Q: The site on this acylphosphatase from Cytophagales mixes aromatic and other nonpolar side chains with positively charged ones. How does a binder cover the greasy parts while giving the charges suitable partners? The starting point is a 93-residue minibinder.

Target: MKNLRILVSGKVQGVFFRASARSEAKAQNLVGFAKNLPDGDVLIEAMGEEESLEKFLKWCSRGPIMAQVNSVKTEEIPLSDFTSFDINY

Starting binder: SMLDELEQAGDKLVQAVEELGEDKIAKKLIRYISRIRALLANPNATQKDIDEALRKAKKWEKRLKEKGLYNKNVKEGMQAVIDQVRAIIKAKQ

A: Every structure and effect here is predicted by a model, and no binding has been measured. On the binder's first helix, Glu7 and Asp11 form salt bridges with target Arg18, and Glu18 forms one with target Arg22. On its second helix, Ile30, Ile33 and Ser34 gather around target Phe16, a loop residue. Each trial makes a replacement in the template, meaning the best design so far, and is judged against it.

Q: Up, down or flat: predicted binding after D11V?

A: Down. Binder Asp11 pairs with target Arg18, rests against Ile87 and hydrogen bonds to Tyr89. The valine variant cannot be placed reliably on the target, but valine can make neither polar interaction, which may explain the drop.

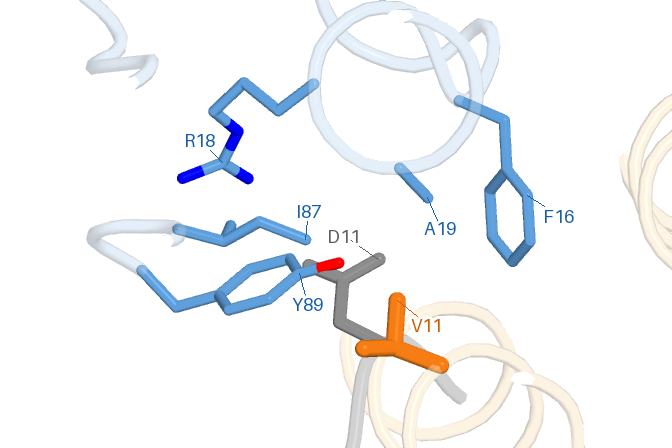
D11V with target Phe16, Arg18, Ala19, Ile87 and Tyr89; close-ups show the old side chain in gray, the new one in orange and target residues in blue. These views use one predicted model apiece and draw its polar contacts as dashes; the description keeps to bonds found in a majority of the models.

Q: Is modelled binding diminished in the R35I variant?

A: No, it is enhanced, and R35I enters the template. Neither arginine nor isoleucine at this second-helix position keeps a consistent contact with the target in this comparison, so the contacts don't explain the gain.

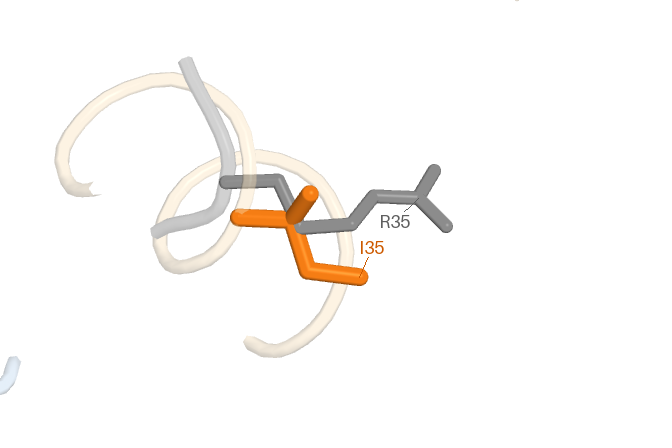
R35I, with no target residue near enough to be drawn.

Q: Assess whether Q15T damages predicted binding.

A: It does; binding suffers greatly. Gln15, on the binder's first helix, lies against target Arg22, and the variant yields no dependable arrangement. Threonine is shorter and branches next to the backbone, so it may both reach less far and suit the helix less well.

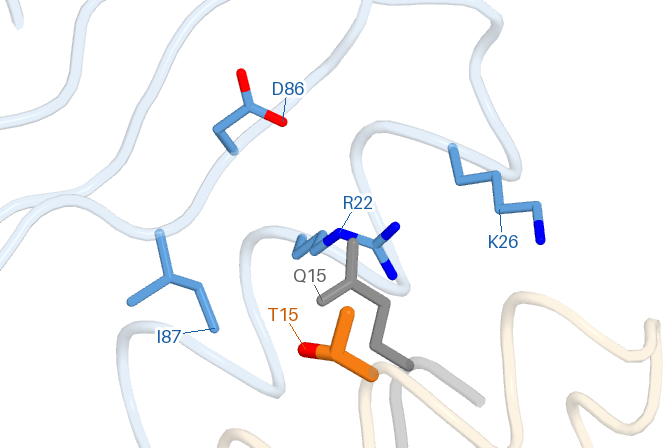
Q15T with target Arg22, Lys26, Asp86 and Ile87.

Q: Does the R37H variant lose or gain affinity relative to the template?

A: It is predicted to lose affinity. Arg37, on the binder's second helix, touches target Gly14 and Phe16 and hydrogen bonds to the Gly14 backbone. Where the variant sits is uncertain, but histidine may be too short to reach that loop.

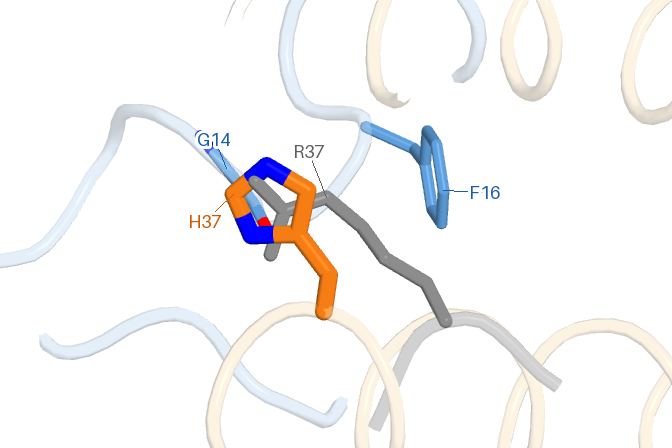
R37H with target Gly14 and Phe16.

Q: Is complex formation favoured or disfavoured by V14Q?

A: Strongly disfavoured in the model. Val14, on the binder's first helix, only grazes target Arg22, and no trustworthy complex emerges with glutamine. So light a contact hardly explains the loss; perhaps a longer, polar side chain fits this space poorly.

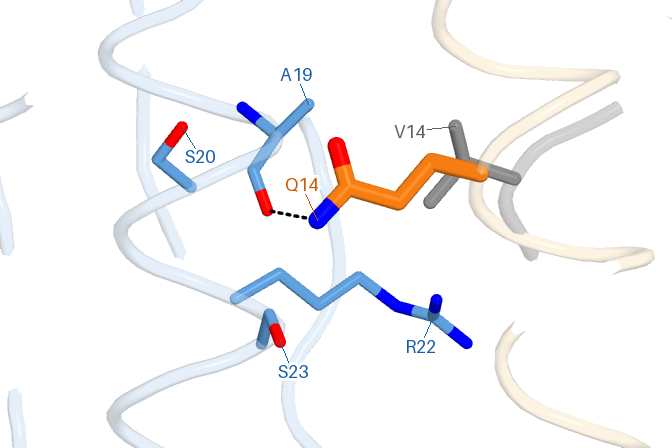
V14Q with target Ala19, Ser20, Arg22 and Ser23.

Q: What is the computed effect of S34A on binding?

A: Positive. Binder Ser34 merely brushes target Phe16 in the template, whereas alanine settles against it. A methyl group probably suits the ring better than a hydroxyl does, and alanine also favours a helix. The template now carries R35I and S34A.

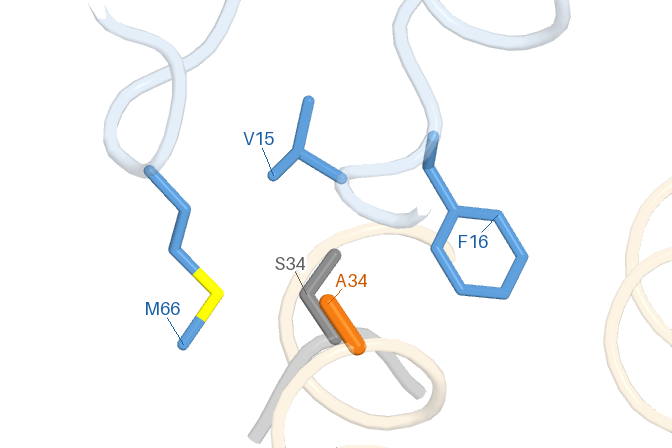
S34A with target Val15, Phe16 and Met66.

Q: Is predicted binding up, down or flat after Q15Y?

A: Far down. The binder's new tyrosine leans on target Arg22, as glutamine does, so the contacts alone don't account for the fall. Keeping a neighbour is no guarantee of an equally good fit.

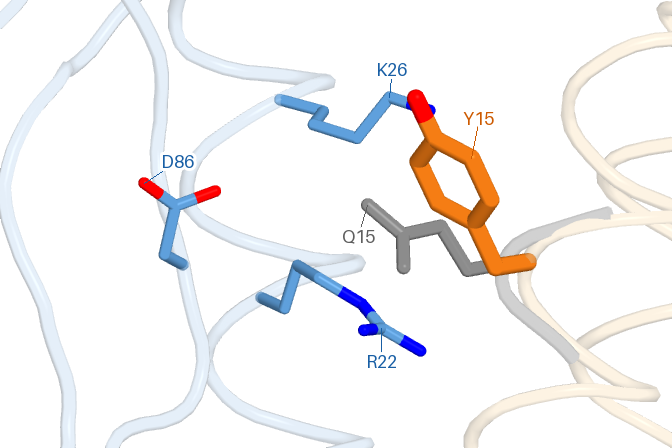
Q15Y with target Arg22, Lys26 and Asp86.

Q: Is binding expected to diminish with Q8W?

A: Yes, sharply. Gln8, on the binder's first helix, sits against target Tyr89. The model finds no convincing placement for the tryptophan variant, whose double ring may be too bulky here.

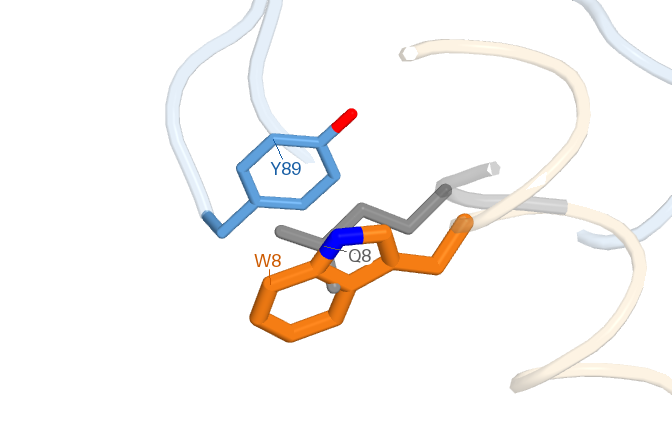
Q8W with target Tyr89.

Q: Assess whether E7A harms modelled binding.

A: It does, severely. Binder Glu7 both touches target Phe16 and forms a salt bridge with Arg18. The variant's position on the target is unclear, but alanine lacks the charge and most of the length, so it probably gives up both interactions.

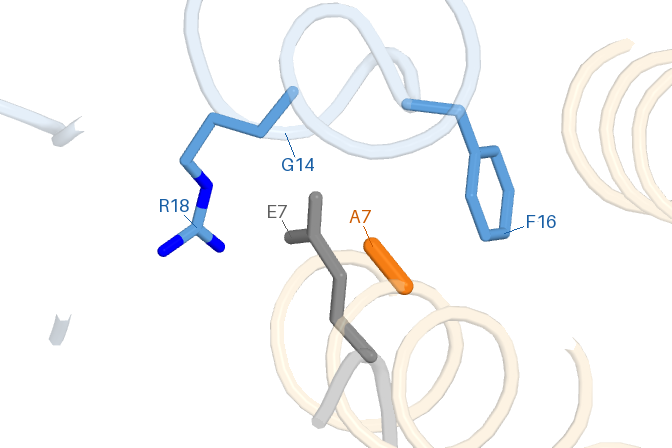
E7A with target Gly14, Phe16 and Arg18.

Q: Does Q15W lose or gain affinity against the template?

A: It loses predicted affinity. Tryptophan keeps the binder's contact with target Arg22, so again the contacts leave the loss unexplained. With threonine, tyrosine and tryptophan all behind, a flexible polar chain seems to suit this position. Size alone cannot be the reason, since tryptophan's setback is milder than tyrosine's.

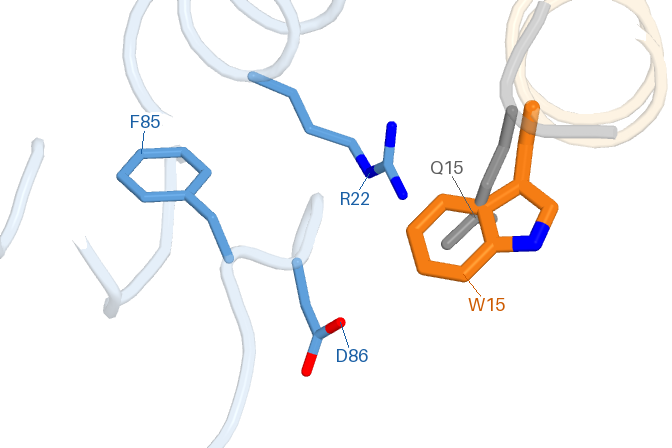
Q15W with target Arg22, Phe85 and Asp86.

Q: Does I33L favour or disfavour complex formation?

A: It strongly favours it in the prediction, and I33L joins R35I and S34A in the template. Both side chains meet target Phe16, while binder Ala34 loses its contact with that residue. Leucine has the same atoms as isoleucine but branches farther from the backbone, so the gain may come from a better match to the ring or a steadier helix.

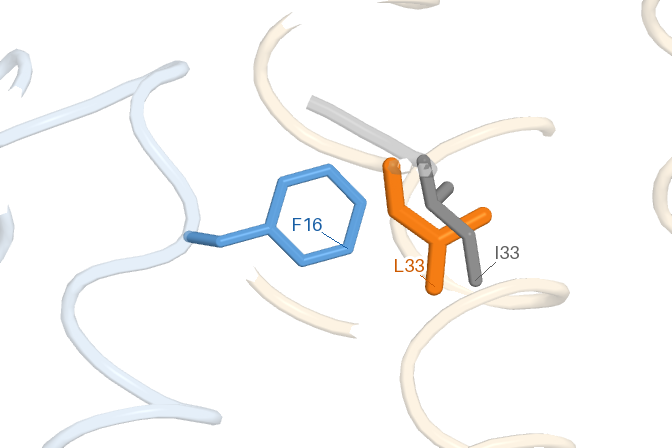
I33L with target Phe16.

Q: How does Q8F affect predicted binding?

A: Neutral, so the template keeps Gln8. Phenylalanine rests on target Tyr89 just as glutamine does, and pairing two aromatic rings brings no evident benefit.

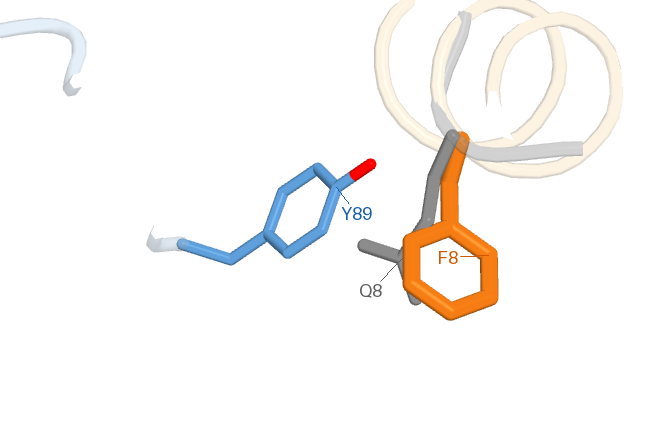
Q8F with target Tyr89.

Q: Up, down or flat: computed binding after L33G?

A: Down. Binder Leu33 nestles against target Phe16, which glycine scarcely reaches. Removing the side chain probably leaves the ring less covered, and glycine may also loosen the helix.

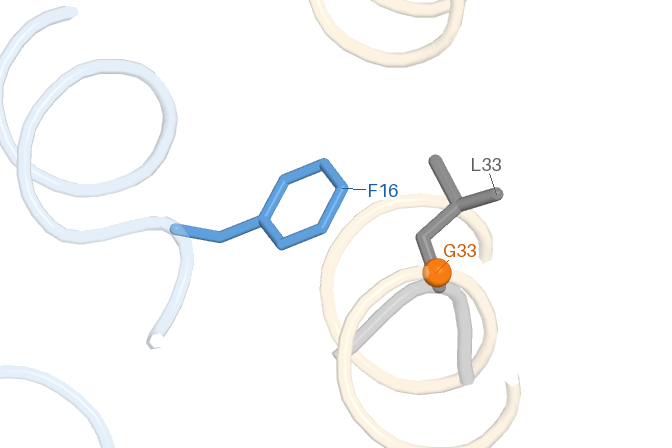
L33G with target Phe16.

Q: Is predicted binding diminished in the D11L variant?

A: Yes, greatly. In this template, binder Asp11 touches target Ile87 and Tyr89, hydrogen bonds to Tyr89 and has a backbone hydrogen bond with Arg22. Leucine touches target Phe16, Ala19, Ile87 and Tyr89 but makes neither bond.

Elsewhere, binder Glu7 loses its hydrogen bond to the target's Phe16 backbone, binder Gln15 leaves target Arg22, and binder Glu18 loses its backbone hydrogen bond with target Lys26. Binder Arg37 gains a bond to the target's Gly14 backbone. Since valine also fares worse, nonpolar contact seems a poor substitute for aspartate's polar interactions.

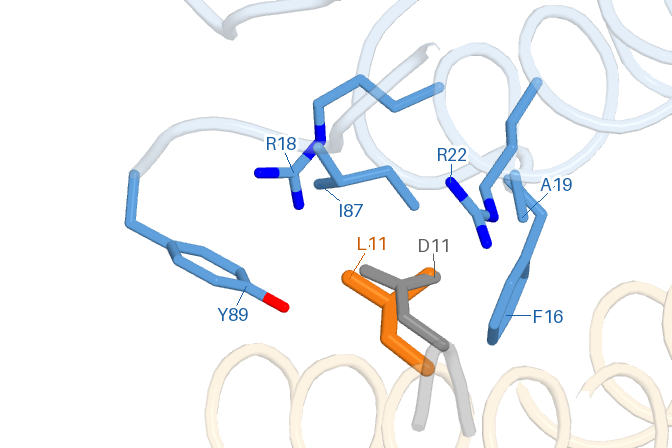
D11L with target Phe16, Arg18, Ala19, Arg22, Ile87 and Tyr89.

Q: Assess whether Q8V damages binding.

A: It doesn't; predicted binding is about the same, and Gln8 stays. Valine keeps the contact with target Tyr89, and binder Lys27 now touches target Ser23. Position 8 appears to tolerate quite different side chains, with tryptophan, tried in an earlier template, the exception.

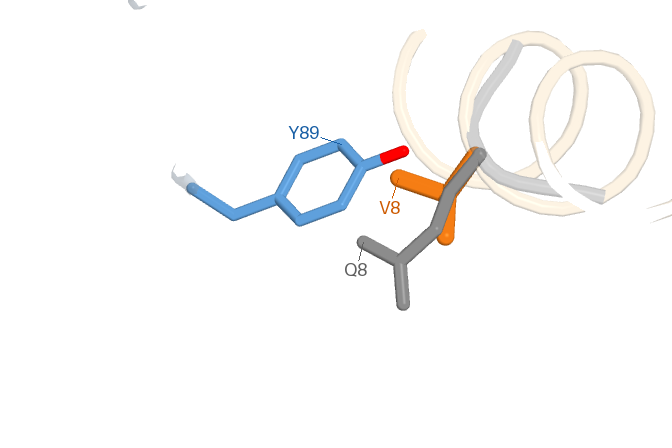
Q8V with target Tyr89.

Q: Does the R37Y variant lose or gain affinity?

A: Neither, by the prediction, so the template keeps Arg37. Tyrosine lies against target Gly14 and Phe16 as arginine does, though binder Glu7 loses its hydrogen bond to the Phe16 backbone. Together with the histidine result, this suggests that reach matters more than charge at position 37.

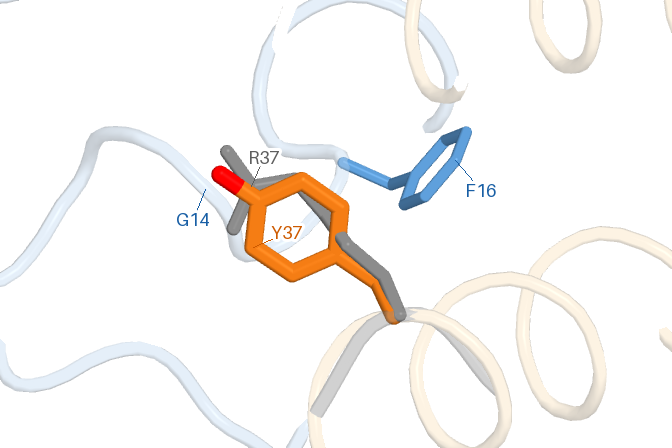
R37Y with target Gly14 and Phe16.

Q: Which design ranks best overall?

A: The one carrying R35I, S34A and I33L: SMLDELEQAGDKLVQAVEELGEDKIAKKLIRYLAIIRALLANPNATQKDIDEALRKAKKWEKRLKEKGLYNKNVKEGMQAVIDQVRAIIKAKQ

Its predicted binding is far better than the starting binder's, and its interface is modelled with confidence. In this complex, binder Ile35 and Ala38 lie against target Met66. That offers a possible reason for the benefit of R35I, although the contact is not steady in that trial itself.

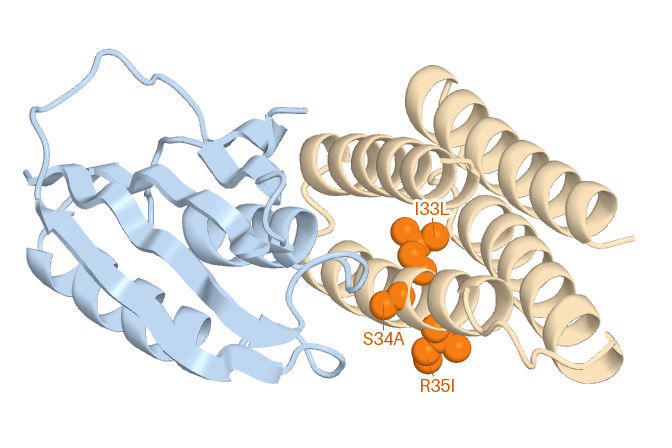
The whole final complex, with the target in pale blue, the binder in pale orange and the side chains that differ from the start as orange spheres.

Q: What does this target want from a binder?

A: On the binder's second helix, the predictions favour nonpolar side chains: Leu33 against target Phe16, Ile30 against Ala19, Ile35 and Ala38 against Met66, and alanine over serine at 34. Position 37 seems to need enough length to reach target Gly14 and Phe16, which arginine and tyrosine both have.

Facing the target's charged and polar groups, they favour polar partners: binder Glu7 with target Arg18, Asp11 with Tyr89, Gln15 and Glu18 with Arg22, and Asp23 with Lys26. The roles of binder Glu18, Asp23, Ile30 and Ala38 rest on modelled contacts alone. Binder position 14 does better with valine than with glutamine, while position 8 accepts glutamine, phenylalanine or valine.

The predictions argue against trimming Glu7 to alanine, making Asp11 nonpolar, or replacing Gln15 with threonine or a large ring. They also disfavour tryptophan at 8, glycine at 33 and histidine at 37.